The starting design is a 69-residue minibinder with three helices, modelled against the peptidase M15A C-terminal domain-containing protein from Aeromonadaceae.

Target sequence: MQLTDACSDYFTFEMLFHCGETWRHVRCDNEPSESSSWLAYQALAKSVLDPLVKEFGQPELTFGFCGHGLRRAILRHPKPGIAPRLDQHAASERNRAGQLVCPRMGAAVDLIYPTISSAHIAHWLASHTPFDRIYFYCNDRPVHISHGPLQSRAMAHLIEQQGRRLPRALSLSTLQGWL

Starting binder: MNKKFRIGNNIVSDLVWDFLEQVDIDEMSEEELFEHFLIAYYPEVKDKELIEELKKLFKKAKKTYISYL

Backbone model:
């Protein structure tokens, strides 16, 4: 599989791997080393993102695949309040010891629509797609959405308290209060 | 084994992993991390014995999470 290949009906792999301000600033090589990571992004696009595009049109992708090079660049210049850890933006990539960076595997993107609230998007994704994780901040911030083998269907509201990012379990009813 | 505290499709270790992804582990003690984990996922649990069970599961899952960093 190559960057220019169609990943799904509405996405190429390049759209999912070369997106967002961070990648555009760094412009490093950011292709998965593992074939299972390519397949995981294909599954995310076909199962979750294509239905979203059919409903609302193309989103702005603010972050996508995070390979070793991009991860290293982020860790050298971390933004305040952000502490990247083992998450599904790494898909099935492995570290130098051969361990999965994210043992849950799967794939994730962050997305936003300029004219549609993120609570509405998150609520729709939770109601209509086979998602694994949704992270919601507030209406004017991107939504983190993943697909993965565990299909945990777990949602978190990421709040800030005393300068720290803290997750809280999120339900559909709570999310509806944001609409 | 972990059905006692299950939330939907998630066992305790799944929830610990999800929690630790989202926080800056280096800015908090293990006690602070556990307290916020309880608030996030088990706010209704008040029984001291159940809290100690959750704390043991949290510590075990955190040790595994750290081994992947």
């Amino acid at each position: 599989m190559q960057l220019t290949d169609a990943c799904s009906d509405y996405f190429t792999f390049e759209m999912l791997f070369h997106c967002g301000e961070t990648w555009r600033h760094v412009r490093c090589d950011n292709e998965p080393s593992e074939s299972s990571s390519w397949l995981a992004y294909q599954a995310l696009a076909k199962s979750v993102l294509d239905p979203l595009v059919k409903e609302f049109g193309q989103p702005e992708l603010t972050f996508g695949f995070c390979g070793h090079g991009l991860r290293r660049a982020i860790l050298r210049h971390p933004k305040p309040g952000i502490a990247p850890r083992l998450d599904q933006h790494a898909a099935s990539e492995r570290n130098r010891a051969g361990q999965l960076v994210c043992p849950r595997m799967g794939a994730a993107v962050d997305l936003i629509y300029p004219t549609i609230s993120s609570a509405h998007i998150a609520h729709w994704l939770a109601s209509h797609t086979p998602f694994d994780r949704i992270y919601f901040y507030c209406n004017d911030r991107p939504v983190h959405i993943s697909h993965g083998p565990l299909q945990s269907r777990a949602m978190a509201h990421l709040i800030e308290q005393q300068g720290r990012r803290l997750p809280r379990a999120l339900s559909l009813s709570t999310l509806q209060g944001w609409l | 084994m972990n059905k006692k505290f299950r939330i939907g499709n998630n066992i305790v270790s799944d929830l610990v992993w999800d929690f630790l992804e989202q926080v800056d582990i280096d800015e908090m003690s293990e006690e602070e991390l556990f307290e916020h984990f309880l608030i996030a996922y088990y706010p209704e649990v008040k029984d001291k014995e159940l809290i100690e069970e959750l704390k043991k599961l949290f510590k075990k899952a955190k040790k595994t999470y750290i081994s992947y960093l």

Helix 1 lies across target L86, P103, Y135 and P167, with binder D18 and E21 forming salt bridges to target R133 and R104, respectively. Helix 2 and the loop before it follow the target strand from R164 to A169, while the end of helix 3 rests near target L86 and Q99. Every structure and effect described here is predicted, and none rests on a binding measurement.

What does I39G do in helix 2, where the binder's isoleucine leans against target R168? Predicted affinity decreases, and the starting design remains the parent sequence. The variant cannot be placed reliably on the target, so its contacts are unknown. Glycine removes the side chain and may also loosen the helix.

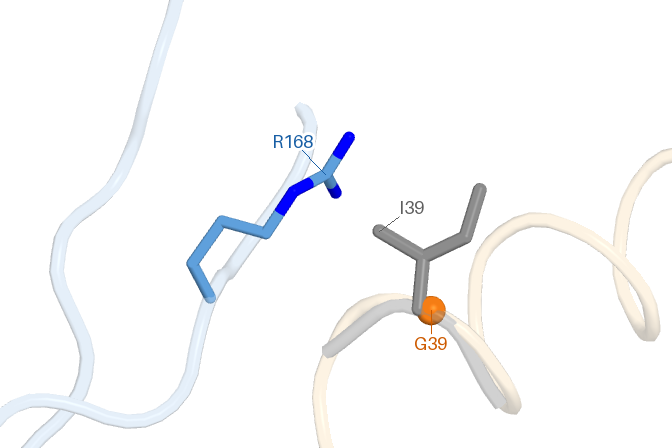
I39G beside target R168, with the old side chain in gray, the new one in orange and the target residue in blue. These views use one predicted model apiece and draw its polar contacts as dashes; the discussion ignores those that don't recur across predictions.

How does Q22L/K56E fare? Binder Q22, in helix 1, sits among target Y135, L158 and P167 and makes a backbone hydrogen bond to R165; binder K56, in helix 3, has no lasting target contact. The pair brings a predicted gain and becomes the parent sequence. L22 nestles against the same three side chains, whose largely nonpolar surface probably suits leucine better than an amide. E56 stays off the interface, though this variant alone cannot separate the two substitutions.

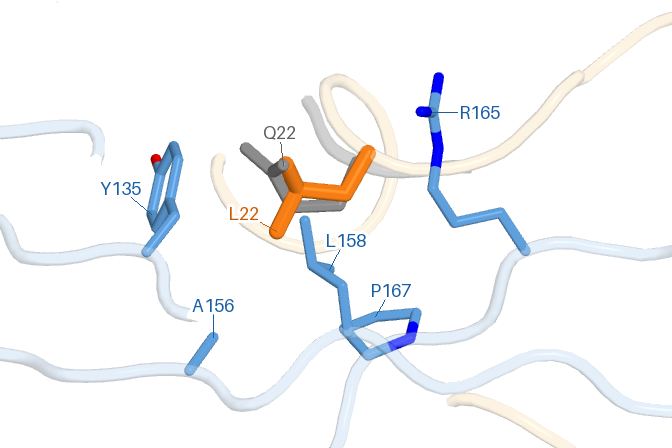
Q22L among target Y135, A156, L158, R165 and P167.

What follows from E32A/Y65A? In the parent sequence, E32 of helix 2 forms a salt bridge with target R164, and Y65 of helix 3 touches target L86 and hydrogen-bonds to R85. Computed binding goes down. Neither alanine keeps a steady contact, and the backbone bond between binder A40 and target A169 also disappears. Shortening either side chain could account for the loss.

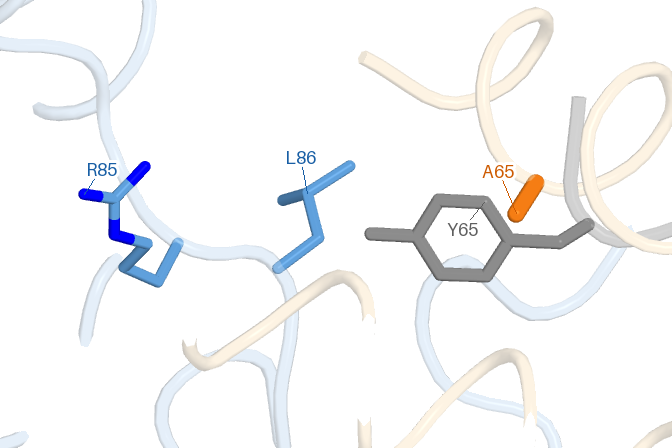
Y65A with target R85 and L86.

What is the effect of L20D, at a helix 1 residue that makes a backbone hydrogen bond to target R85? The result is a large predicted loss, with no dependable model of the complex. A backbone bond does not itself require leucine, so the cause may lie within the binder, where a charge could disturb the hydrophobic packing that positions the helix.

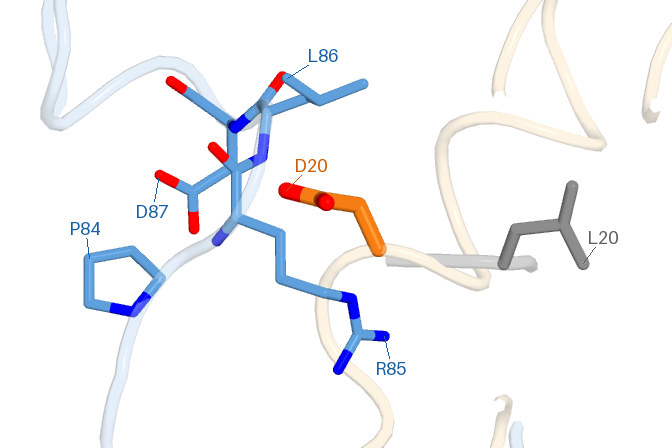
L20D, with the variant laid onto the parent sequence's pose, near target P84, R85, L86 and D87.

How does the design respond to Y68R, which replaces a helix 3 ring lying against target L86 and P103? Predicted affinity increases, and the substitution is carried forward. R68 runs alongside target Q99 and hydrogen-bonds to the backbone of L100. A long, flexible hydrogen-bond donor seems well matched to the polar groups of this target loop.

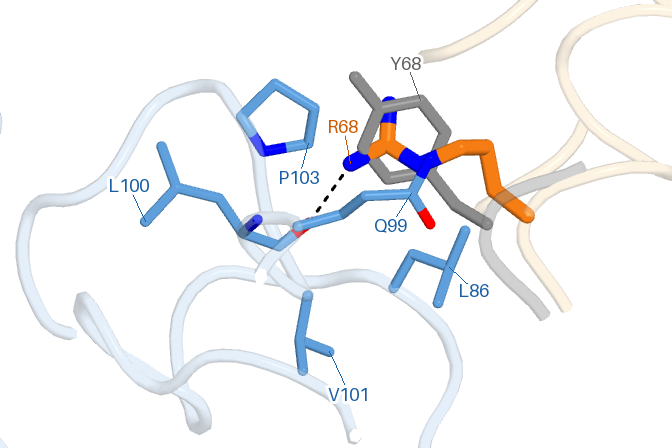
Y68R with target L86, Q99, L100, V101 and P103.

What happens with E21F/R68W? Binder E21, in helix 1, pairs with target R104 and hydrogen-bonds to Y135, although it lies close to the like-charged D87. Binder R68 holds target Q99 and L100. Predicted affinity is much lower. F21 still touches D87 but makes neither polar interaction, whereas W68 retains the L100 bond and contacts L86, Q99 and P103. That points to the missing glutamate as the likelier cause, without isolating it.

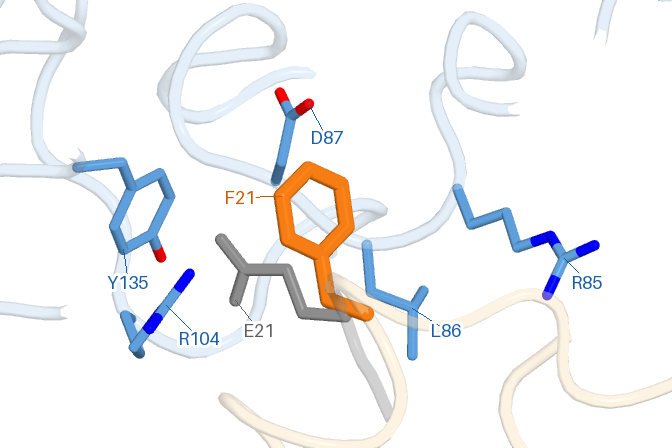
E21F with target R85, L86, D87, R104 and Y135.

What does L22Q do, returning glutamine to the binder site that faces target Y135, L158 and P167? It is computed to be strongly unfavorable, so leucine stays. Q22 reaches the same three residues, which suggests that the difference is chemical: a polar amide is costly to strip of water in a nonpolar patch. Because this substitution stands alone, it also supports leucine as a source of the earlier predicted gain.

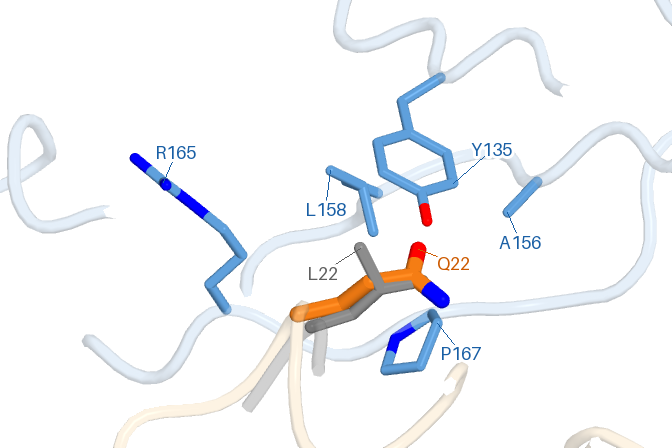
L22Q with target Y135, A156, L158, R165 and P167.

Where does I39Q/R68N lead, given that binder I39 contacts target R168 and binder R68 engages target Q99 and L100? Predicted affinity is lower. Q39 keeps the contact with R168 and adds a hydrogen bond, but N68 only grazes the target loop. Asparagine may be too short to stand in for arginine, although a cost at position 39 cannot be excluded.

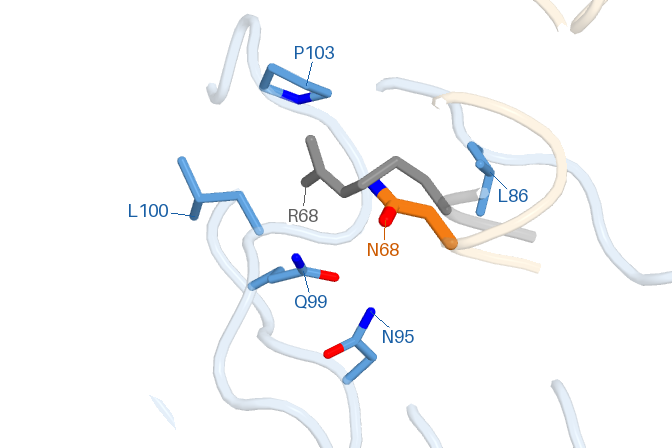
R68N with target L86, N95, Q99, L100 and P103.

What comes of N10M/I39E? Binder N10 is a loop residue with no regular target partner, and I39 rests on target R168. Computed binding goes up, making this variant the parent sequence. M10 now lies against target R133 and S152, and neighboring binder N9 gains hydrogen bonds to S152 and the backbone of L150. E39 stays against R168, with a complementary charge but no salt bridge. Better anchoring of the loop is a plausible reason, though either substitution may contribute.

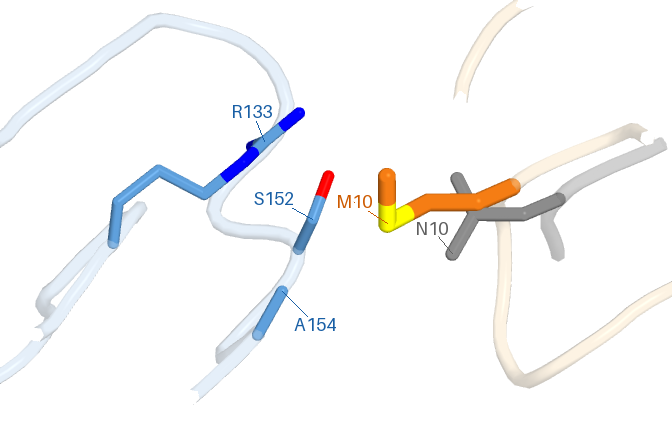
N10M with target R133, S152 and A154.

How does N9G/A40S compare? Binder N9 hydrogen-bonds to target L150 and S152, while A40 of helix 2 bonds backbone to backbone with target A169. Predicted affinity decreases sharply. G9 loses its hold, and binder M10 parts from S152. S40 hydrogen-bonds to target R168 and the backbone of P167 in place of the A169 bond, while binder V23 and M28 lose contact with P167 and L166, respectively. The new polar bonds apparently cannot offset the disruption at these two sites.

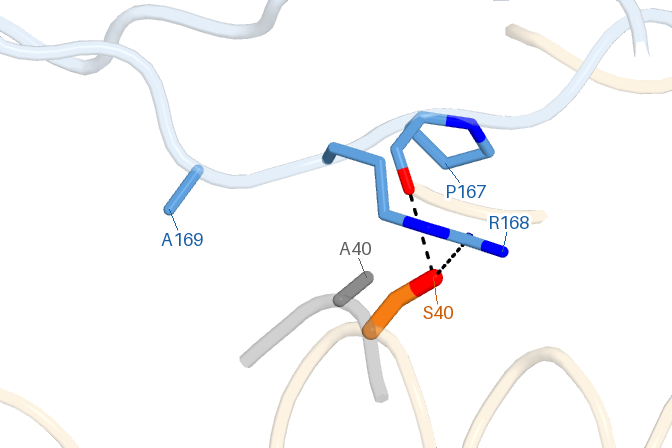
A40S with target P167, R168 and A169.

What about W17V/Y65V, where binder W17 of helix 1 meets target P103 and binder Y65 meets target L86? The pair gives a predicted loss. V17 still reaches P103, but V65 has no persistent partner. Valine offers less surface than an aromatic ring and is less suited to helices, so either change could matter. Both variants that shorten Y65 fare worse, though neither changes it alone.

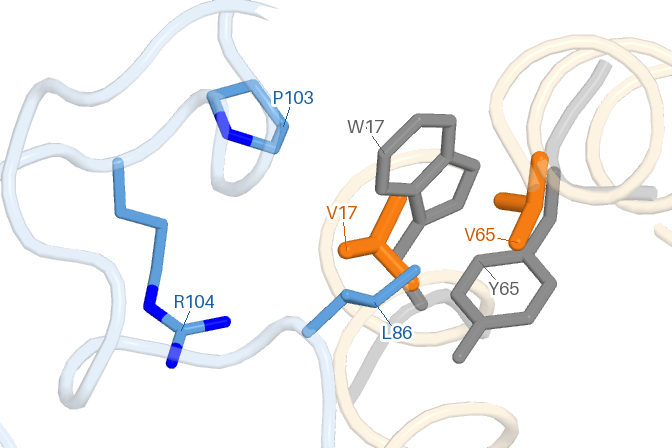
W17V/Y65V with target L86, P103 and R104.

What results from L22Q/E39K, with binder L22 set among target Y135, L158 and P167 and binder E39 beside target R168? Computed binding goes down steeply. Q22 keeps Y135 and L158 but loses P167, and K39 brings a positive charge close to R168. Repulsion may add to the damage, but L22Q was already very costly alone, so the share due to lysine is unknown.

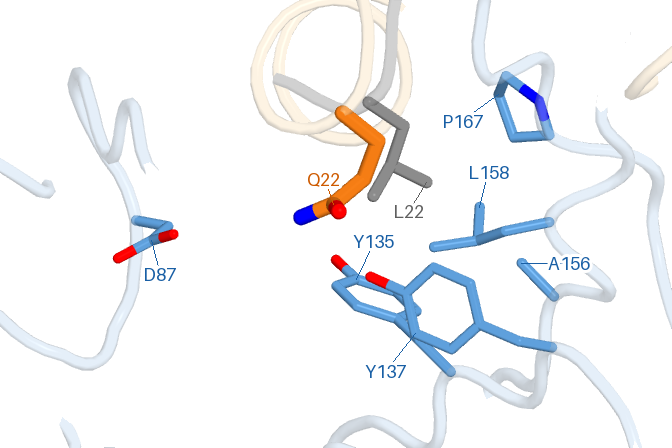
L22Q with target D87, Y135, Y137, A156, L158 and P167.

How does D24I play out in the loop between helices 1 and 2, where the binder's aspartate has no stable target contact? Predicted affinity is far lower. I24 merely brushes target G163 and R165, and the contacts do not explain the result. Aspartate might help shape the loop or complement the arginine-rich surface from a distance.

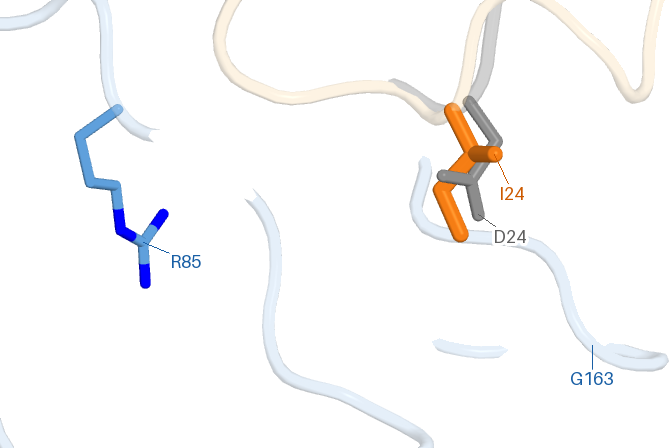
D24I with target R85 and G163.

What does F19M/E27K change? Binder F19, in helix 1, presses against target P167, and loop residue E27 makes a backbone hydrogen bond to target R164. This variant is computed to be highly unfavorable. M19 still meets P167, but K27 only skims R164, and binder N9 loses its bond to target S152. Reversing a charge near an arginine could be responsible, as could losing an aromatic ring against proline.

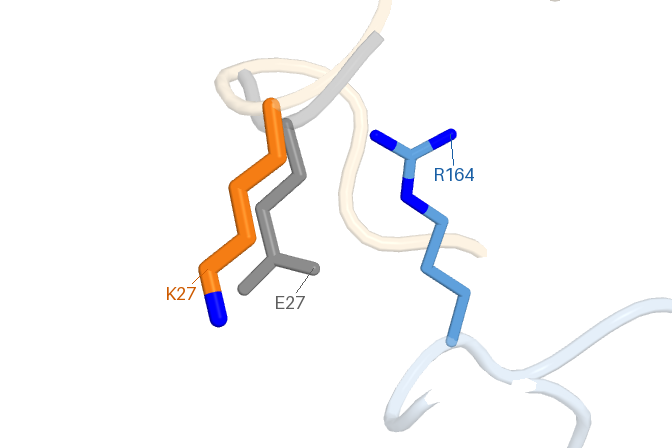
E27K with target R164.

How does N9S/Y41K turn out, when binder N9 bonds to target L150 and S152 and Y41 of helix 2 touches target A169? Predicted affinity decreases. Neither new side chain holds a contact, binder M10 leaves S152, and the backbone bond from binder A40 to A169 is lost. Serine may lack the reach of asparagine, and lysine may be a poor replacement for the ring, but their effects cannot be separated.

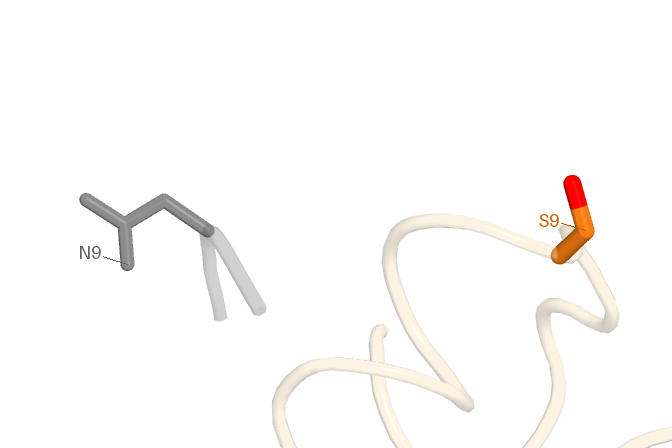
N9S, with the parent binder laid onto the variant's pose.

The best design overall is N10M/Q22L/I39E/K56E/Y68R, with a confidently modelled interface and a large predicted gain over the start.

Its sequence: MNKKFRIGNMIVSDLVWDFLELVDIDEMSEEELFEHFLEAYYPEVKDKELIEELKELFKKAKKTYISRL

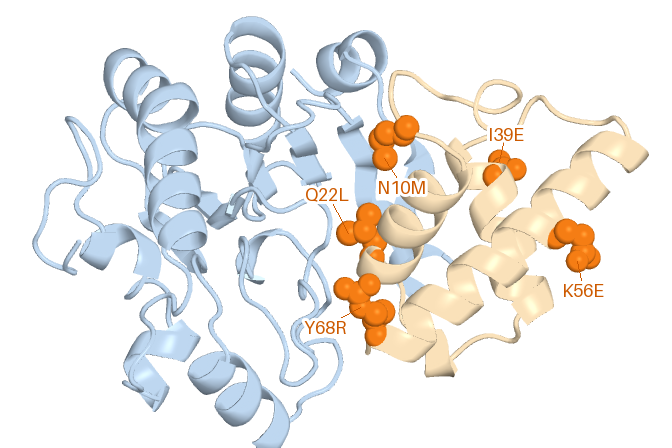
The whole final complex, with the target in pale blue, the binder in pale orange and the side chains that differ from the start as orange spheres.

Against this target, the predictions most clearly favor a nonpolar leucine at binder position 22, facing target Y135, L158 and P167, and arginine at 68, reaching the backbone of target L100. Single substitutions also argue for keeping binder L20 and D24, although their side chains have no evident target partner.

Evidence from paired substitutions is less certain. It favors binder N9 and M10 near target S152, acidic side chains at 21, 27, 32 and 39 near target R104, R164 and R168, and aromatic rings at 17, 19, 41 and 65 against target P103, P167, A169 and L86, respectively. It also favors alanine at 40, with its backbone bond to target A169. The predictions disfavor glutamine in the nonpolar patch, glycine at 39 in helix 2, lysine facing the target's arginines, and shorter side chains at 9, 65 and 68 that no longer reach their partners.